Mutational analysis of a minibinder against a Peptidase M15A C-terminal domain-containing protein

The target is a Peptidase M15A C-terminal domain-containing protein, and the sequence used may represent a single domain of it. The site spans helices and loops near the start of the chain, where a hydrophobic patch lies beside polar side chains and accessible backbone groups.

Target sequence: MSKYFTLPELLHSDVAIRNKIENLPSFEQVENLNLLANTILDKIREKYGSPIRVTSGFRNLAVNAFVKGAKNSQHCVGKAADLQPYRGTVKDLFNCIEGMVKRGELEVGQLIDEYNYSWVHVSLPDYNHHNQILHLR

Starting minibinder, 66 residues: QRLSRAQIQQIYEDAGFPPEQARQAAAATADYTEAEVREFARRLLRFRRERGESELDYLIALYASR

This is the structural model for those sequences.
């Protein structure tokens, strides 16, 4: 395998484990996660140059409700991941990804600084989301 | 056109999946038509090429455990 992010990693949810929720994706959602990993996450990892933790990947509707996620969250369709770097700051990772998007090296749906750089949210492009760069508090 | 579990398993085996993996895939797709089984087999083969055998085993076992 030449990829940096595994399917078990993208499906892992501490919320699901603690609350005994079966966080099972459809195969279409697995295909979305594979596309996310191959076209976005791997490129970010390559450019950033050091390990990146996926803090939240796929969320089924039950997990998403538990964490009070948005009703139409791209996490619920396997199109988004939340990231933290193991080395450097979340702001460093955000700035790296933002630079890639602005230089046309990476196409995303959303790039979001969540809760004052607590993590970085990235997603696949879709009808409603193309290269949106947001800072949410 | 409903297939038996054994007929579904044979389609996966003929597509190139090992017998135990084919059995689990057949269990996960027991209510599929023949056309749906053949399309799913093609998508699983693509997944195997892109992600490898261990992630395919993980995924099929996950679906079969439902």
């Amino acid at each position: 395998m030449s990829k940096y992010f595994t399917l078990p990693e993208l499906l892992h949810s501490d919320v699901a484990i603690r609350n005994k929720i079966e966080n099972l994706p459809s195969f279409e959602q697995v295909e979305n996660l594979n596309l996310l990993a191959n076209t976005i996450l791997d490129k970010i990892r390559e450019k950033y140059g050091s390990p990146i933790r996926v803090t939240s990947g796929f969320r089924n509707l039950a997990v998403n409700a538990f964490v009070k996620g948005a009703k139409n969250s791209q996490h619920c369709v396997g199109k988004a991941a939340d990231l933290q770097p193991y080395r450097g700051t979340v702001k460093d990772l955000f700035n790296c990804i933002e630079g890639m998007v602005k230089r046309g090296e990476l196409e995303v749906g959303q790039l979001i600084d969540e809760y004052n750089y607590s993590w970085v949210h990235v997603s696949l492009p879709d009808y409603n989301h193309h290269n949106q760069i947001l800072h949410l508090r | 056109q409903r297939l038996s579990r054994a007929q579904i398993q044979q389609i996966y085996e003929d597509a190139g999946f090992p017998p135990e993996q084919a059995r689990q895939a057949a269990a996960a797709t027991a209510d599929y038509t023949e056309a749906e089984v053949r399309e799913f087999a093609r998508r699983l083969l693509r997944f195997r090429r892109e992600r490898g055998e261990s992630e395919l085993d993980y995924l099929i076992a996950l679906y079969a455990s439902r």

The starting binder engages mainly through helices 3 and 4, covering target Leu7, Leu24, Phe27 and Val30 and hydrogen bonding to target Asn34. All structures and binding outcomes here are computed from models of the complex rather than measured. Each candidate is made from, and compared with, the best design so far, called the working design.

1. R43K+F47I+R66L changes two helix 3 residues and the binder's last residue. Arg43 lies against target Phe27 and forms a salt bridge with Glu31, Phe47 contacts target Leu7 and Val30, and Arg66 touches target Leu24. The prediction is that binding is up, and this becomes the working design. Lys43 rests on target Phe27 and Glu31 without the salt bridge, Ile47 meets Phe27 and Asn34, and Leu66 stays on Leu24. Binder Glu50 and Arg51 gain hydrogen bonds to target Asn38, and Arg51 gains contact with Leu7, while helix 4 loses some packing on Leu7 and Leu24. The smaller residue at 47 may let helix 3 settle closer, although no mutation is tested alone.

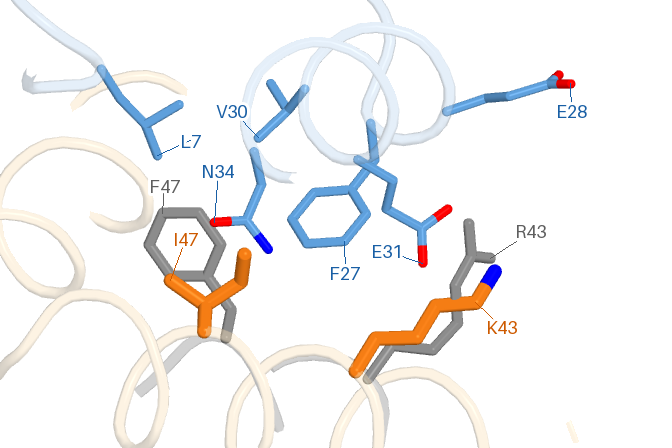
R43K and F47I near target Phe27, Glu31 and Asn34, with old side chains in gray, new ones in orange and target residues in blue. The close-ups each come from a single predicted structure, whose polar contacts are dashed; a bond that most other predictions lack is treated as absent in the text.

2. E50R+L59S+L66R replaces Glu50, which hydrogen bonds to target Asn34 and Asn38 and has a backbone hydrogen bond with Lys3. It also replaces Leu59, on target Leu7 and Val30, and Leu66, on Leu24. After these mutations, the binder is predicted to bind far more loosely, and they are dropped. The model finds no reliable placement. Charge reversal may disrupt the bonds to the asparagines, and serine is probably too small and polar to cover the hydrophobic patch.

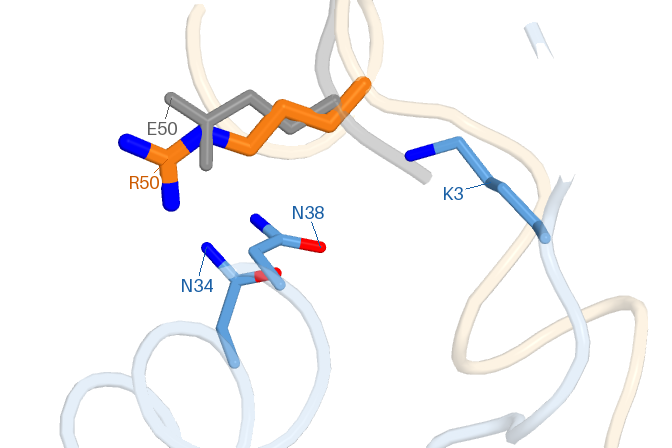
E50R laid onto the earlier design's pose, beside target Lys3, Asn34 and Asn38.

3. K43E+E55G+Y63R alters Lys43, on target Phe27 and Glu31, and two helix 4 residues. Glu55 touches target Thr6 and Pro8 and hydrogen bonds to the Leu7 backbone; Tyr63 lies on target Phe27 and bonds to the backbone from Pro25 to Phe27. For this variant, predicted affinity declines sharply, so the working design stands. No new contacts can be assigned with confidence. Glu43 could repel target Glu31, glycine removes a hydrogen-bonding side chain and may loosen the helix, and Arg63 gives up an aromatic ring.

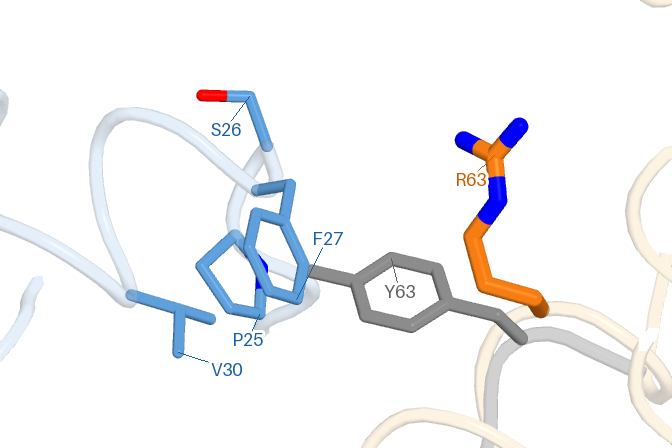
Y63R laid onto the earlier design's pose, with target Pro25, Ser26, Phe27 and Val30.

4. R51N+Y63R replaces Tyr63, at target Pro25 to Phe27, together with Arg51 in helix 3. Arg51 hydrogen bonds to target Asn34, Asn38 and the Phe5 backbone and lies against Leu7 and Asn34, close to the like-charged Lys3. Computed affinity is greatly decreased relative to the working design, which is retained. The binding geometry is uncertain, but asparagine is probably too short to bridge the target's loop and helix as arginine does. Losing the ring at 63 may also contribute.

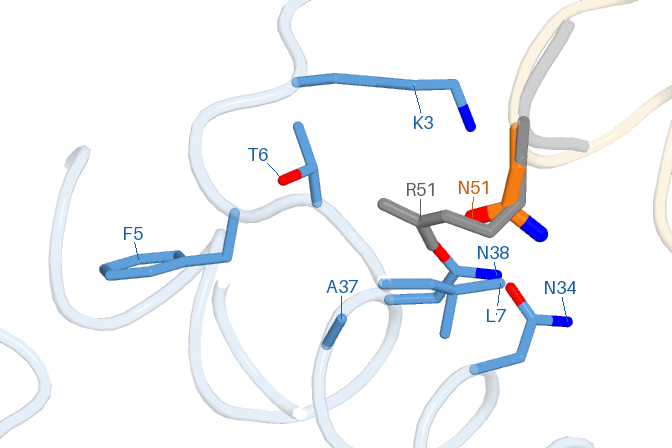
R51N superimposed on the earlier design's pose, among target Phe5, Leu7, Asn34 and Asn38.

5. L44K+E55M changes Leu44, a helix 3 contact of target Phe27, and Glu55, which bonds to the target Leu7 backbone. Introducing the pair gives a large decline in predicted binding, and neither is kept. No dependable complex emerges. Lysine would put a charge against an aromatic face, while methionine offers a similar length to glutamate without its strong hydrogen-bond acceptors.

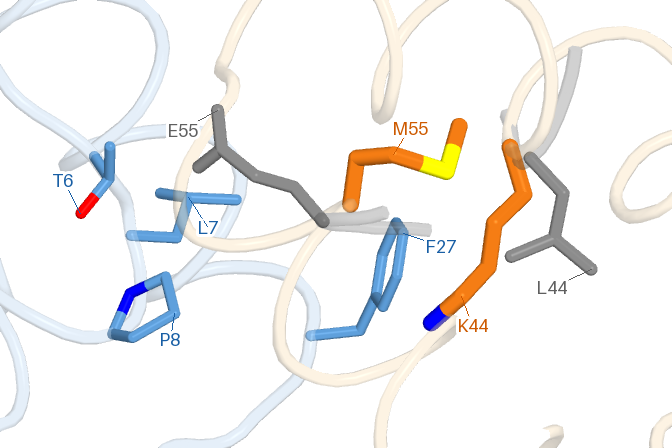
E55M and L44K laid onto the earlier design's pose, with target Thr6, Leu7, Pro8 and Phe27.

6. Y58A+A64R acts on helix 4, where Tyr58 covers target Pro8 and Leu11 and Ala64 has no consistent target contact. The prediction is that binding is far down, leaving the working design unchanged. The binder cannot be placed reliably. Loss of ring packing against the proline is the more direct explanation, though an indirect effect of Arg64 is not excluded.

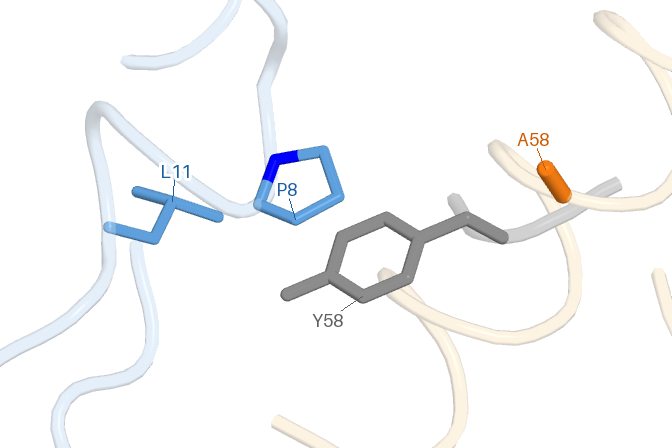
Y58A beside target Pro8 and Leu11.

7. I47L+E50W+Y63L replaces Ile47, on target Phe27 and Asn34, Glu50, bonded to target Asn34 and Asn38, and Tyr63, at target Pro25 to Phe27. After these changes, the binder is expected to bind much more weakly, and the candidate is set aside. Its position on the target is unresolved. Bulky tryptophan is unlikely to reproduce the glutamate's hydrogen bonds, and the leucines may fit poorly despite being hydrophobic.

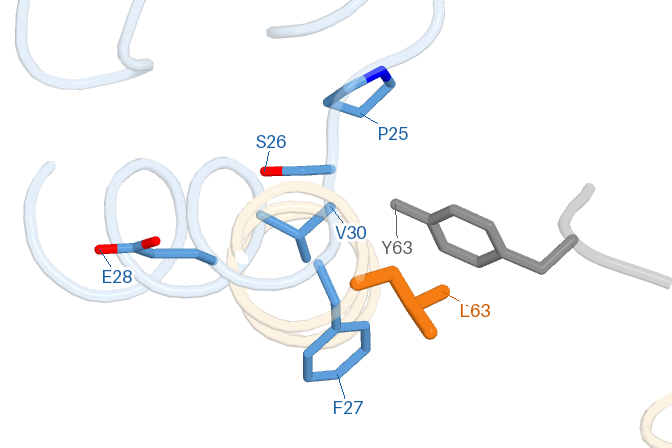
Y63L overlaid on the earlier design's pose, near target Pro25, Ser26, Phe27 and Val30.

8. E50Y+R51W+Y63F puts aromatic rings in place of Glu50 and Arg51, the partners of target Asn34 and Asn38. It also removes the hydroxyl from Tyr63, which bonds to the target backbone at Pro25 to Phe27. For this variant, modelled affinity falls steeply, and the mutations are discarded. No trustworthy contacts are available, but adjacent bulky rings plausibly dismantle the polar network around the asparagines.

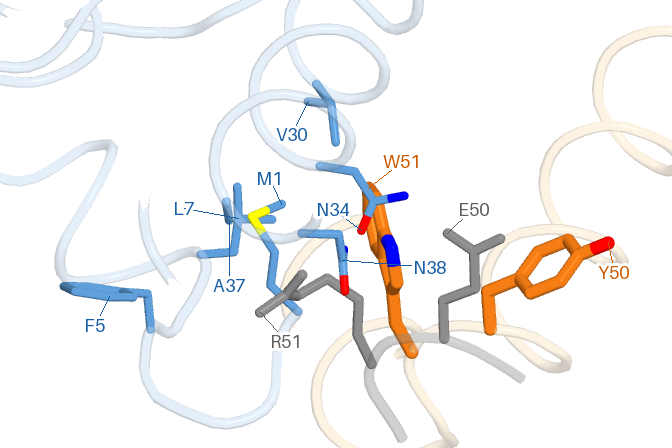
R51W and E50Y with target Phe5, Leu7, Asn34 and Asn38.

9. K43W+E55D enlarges Lys43, on target Phe27 and Glu31, and shortens Glu55, at target Thr6 to Pro8. Predicted affinity is decreased relative to the working design, which stays. The binder adopts a different pose: Trp43 contacts target Leu11, Leu24, Pro25 and Val30 and hydrogen bonds to the Pro25 backbone, while Asp55 lies on target Phe27. Tryptophan may draw the binder toward another hydrophobic fit, and aspartate may be too short to hold the original backbone bond. More contacts for one residue need not mean a better interface.

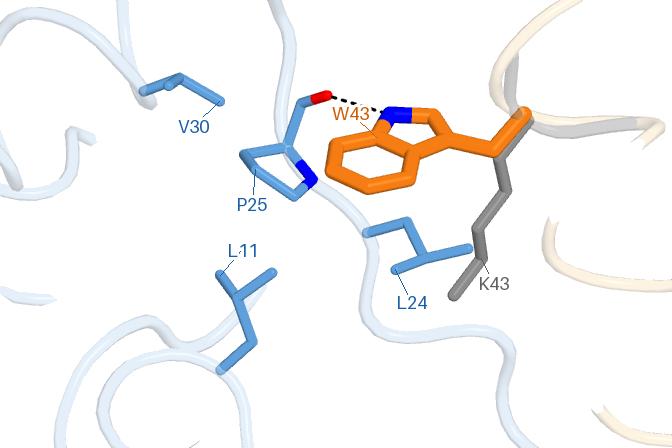
K43W with the old binder laid onto the new pose, among target Leu11, Leu24, Pro25 and Val30.

10. F40L+R51N changes Phe40, which meets target Phe27 from helix 3, and Arg51, which links target Phe5, Asn34 and Asn38. Introducing them produces a large drop in expected binding, so they are not carried forward. The model settles on no clear arrangement. The shorter reach at 51 is again a likely cause, possibly compounded by the loss of ring-to-ring contact at 40.

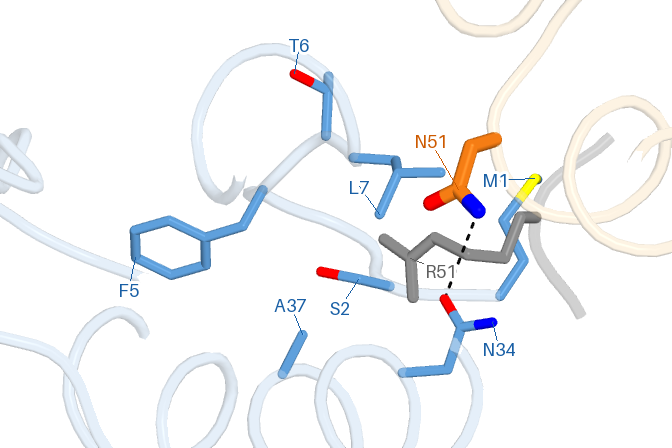
R51N near target Phe5, Thr6, Leu7 and Asn34.

11. K43N+Y58V shortens Lys43, against target Phe27 and Glu31, and Tyr58, against target Pro8 and Leu11. The computed result is that binding is sharply down, and the working design remains. The docking is too uncertain to read. Both replacements offer less packing surface and are less favorable in helices, either of which could account for the loss.

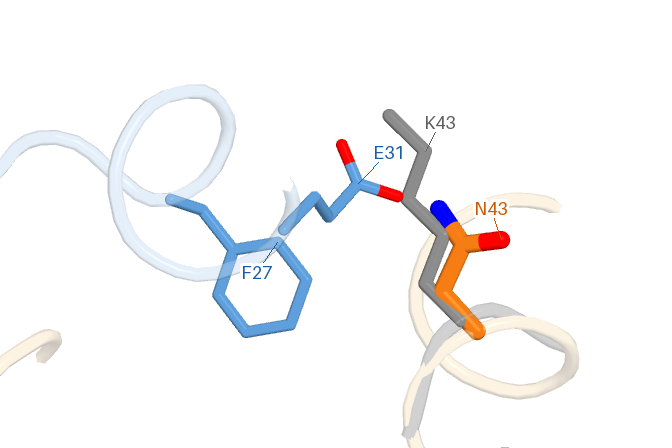
K43N laid onto the earlier design's pose, beside target Phe27 and Glu31.

12. K43R+R51N+L62F restores the starting arginine where Lys43 meets target Phe27 and Glu31. It also replaces Arg51, bonded to target Phe5, Asn34 and Asn38, and Leu62, a helix 4 contact of target Leu24. After these mutations, the binder is predicted to bind far less tightly, and none is retained. No reliable complex is obtained. R51N is the shared element with candidates 4 and 10, which makes it the leading suspect without isolating it.

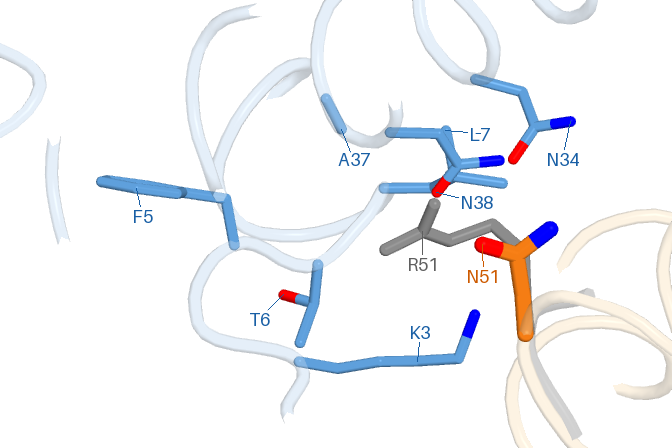
R51N overlaid on the earlier design's pose, with target Lys3, Phe5, Asn34 and Asn38.

13. E50Q+R51P+L59F alters both binder partners of target Asn34 and Asn38, along with Leu59, on target Leu7 and Val30. For this variant, predicted affinity declines greatly, and the working design is kept. The binding mode is undetermined. Proline removes the arginine's hydrogen bonds and probably distorts helix 3, which could mask any effect of the milder glutamine or the bulkier phenylalanine.

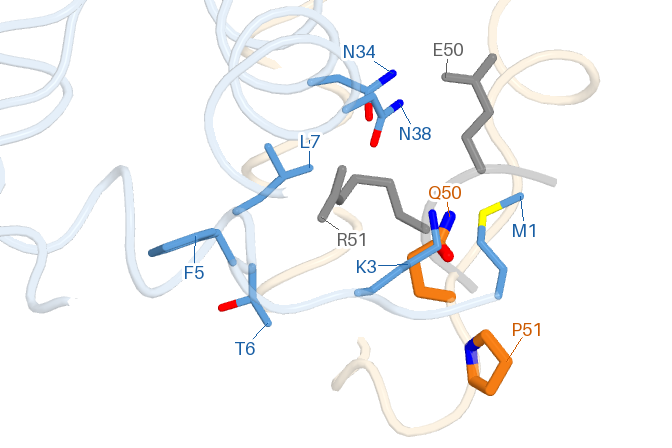
R51P and E50Q laid onto the earlier design's pose, near target Lys3, Phe5, Asn34 and Asn38.

14. E55M+Y63F+L66V replaces Glu55, bonded to the target Leu7 backbone, Tyr63, bonded to the target backbone at Pro25 to Phe27, and Leu66, on target Leu24. Modelled affinity is much lower than that of the working design, and the candidate is dropped. Its placement is unreliable. Helix 4 would lose hydrogen bonds at two separate points, and E55M also accompanies the large loss in candidate 5.

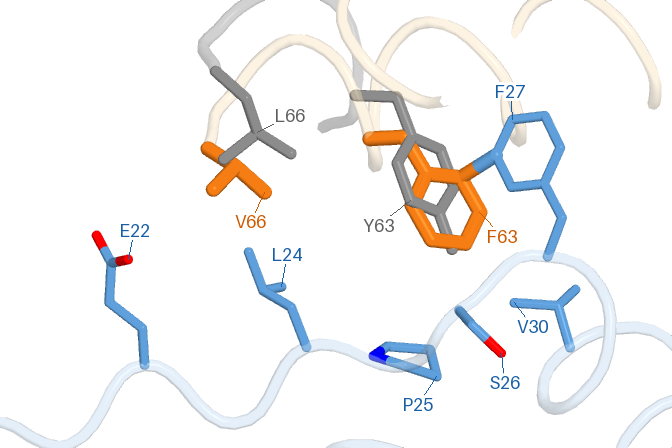
Y63F and L66V with target Leu24, Pro25, Phe27 and Val30.

15. Y63F+L66R removes the hydroxyl from Tyr63, at target Pro25 to Phe27, and returns Leu66, on target Leu24, to arginine. Introducing the pair gives an improvement in predicted binding, and this becomes the working design. Phe63 loses the backbone hydrogen bonds but nestles against target Pro25, Ser26, Phe27 and Val30. Arg66 keeps the Leu24 contact, and binder Tyr58 no longer reaches target Leu11. Broader ring packing may outweigh the lost bonds, or arginine may better suit the chain end. Since both mutations are tolerated here, the losses in candidates 2, 8 and 14 probably depend on their other changes.

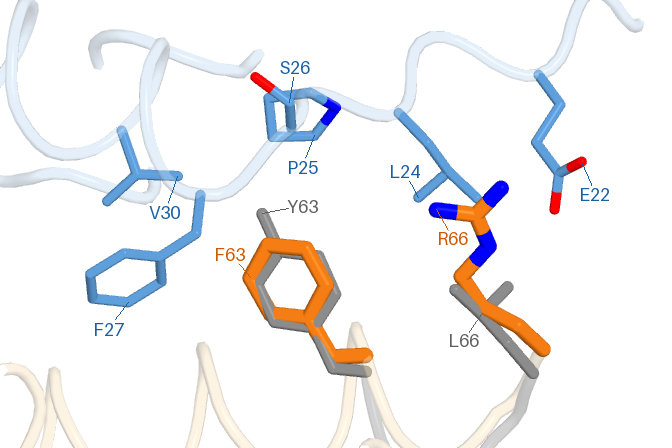
Y63F and L66R with target Leu24, Pro25, Phe27 and Val30.

16. R51D+R66W reverses the charge of Arg51, which sits near target Lys3 while bonding to Phe5, Asn34 and Asn38, and replaces Arg66, on target Leu24. The prediction is that binding is down by a wide margin, so the working design holds. No convincing pose is found. Aspartate might attract Lys3, but any such gain appears too small to offset the loss of the arginine's reach and bonds, or a possible penalty from Trp66.

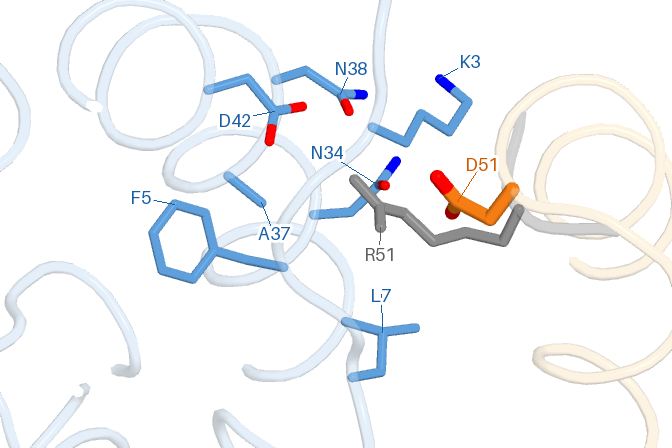
R51D superimposed on the earlier design's pose, among target Lys3, Phe5, Asn34 and Asn38.

17. I47L+R51Y+Y58F changes Ile47, now touching only target Asn34, Arg51, spanning target Phe5 and the asparagines, and Tyr58, on target Pro8. After these mutations, the binder is expected to bind far more loosely, and they are not adopted. The interface cannot be modelled with confidence. Two changes are conservative, so tyrosine's inability to mimic the arginine's hydrogen bonding is the likeliest cause.

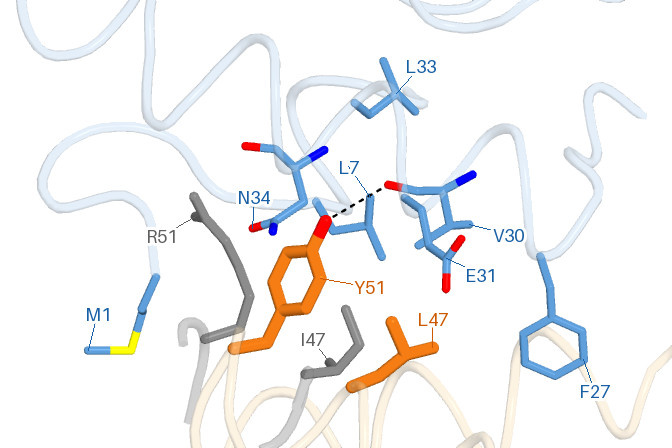
R51Y and I47L near target Leu7, Phe27, Val30 and Asn34.

18. E50I+Y58F+R66I replaces Glu50, bonded to target Asn34 and Asn38, Tyr58, on target Pro8, and Arg66, on target Leu24. For this variant, computed affinity drops steeply, and the working design is unchanged. The model gives no dependable geometry. An isoleucine side chain cannot hydrogen bond to the asparagines, suggesting that Glu50 matters even with Arg51 intact, although the other mutations may contribute.

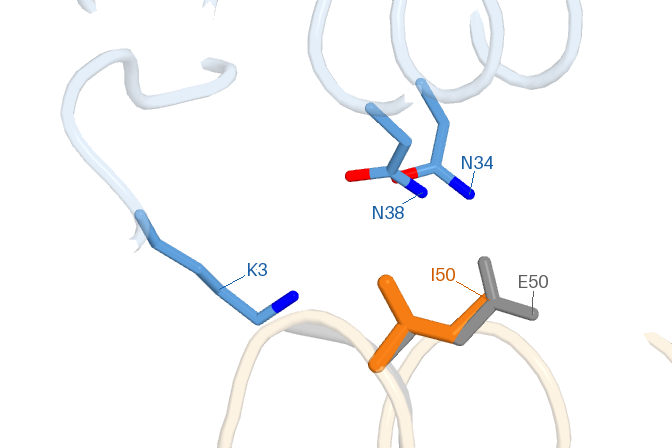
E50I laid onto the earlier design's pose, beside target Lys3, Asn34 and Asn38.

The best design overall is candidate 15, which is predicted to bind far better than the start and has a confidently modelled interface. Its net changes are R43K+F47I+Y63F, since position 66 returns to arginine.

Final sequence: QRLSRAQIQQIYEDAGFPPEQARQAAAATADYTEAEVREFARKLLRIRRERGESELDYLIALFASR

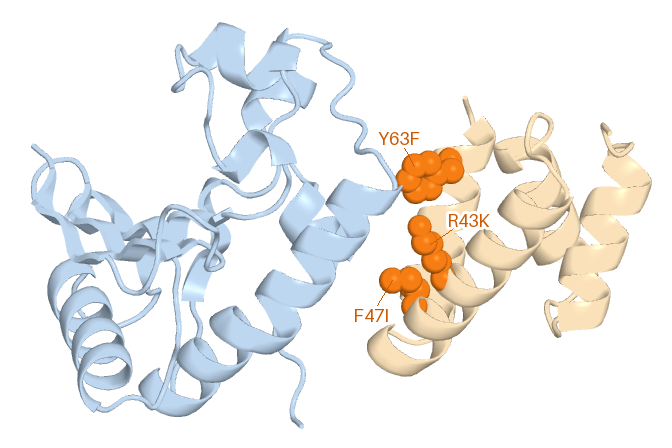
The whole final complex, with the target in pale blue, the binder in pale orange and the side chains that differ from the start (R43K, F47I and Y63F) as orange spheres.

The predictions favor a binder that combines hydrophobic coverage with long polar side chains at the edge of the patch. Binder Phe40, Lys43, Leu44 and Phe63 surround target Phe27, Leu59 covers target Leu7 and Val30, Tyr58 rests on target Pro8, and Leu62 and Arg66 meet target Leu24. Position 63 appears to need an aromatic ring but not a hydroxyl, and isoleucine suits position 47 beside target Asn34. The favored polar residues are Glu50 and Arg51 for target Asn34 and Asn38, with Arg51 also reaching the Phe5 backbone, and Glu55 for the target Leu7 backbone.

Because every candidate combines mutations, these assignments remain inferences. The predictions disfavor designs that replace binder Glu50, Arg51 or Glu55, shrink Tyr58, place charged or small polar side chains at 44, 59 or 63, or put tryptophan at 43.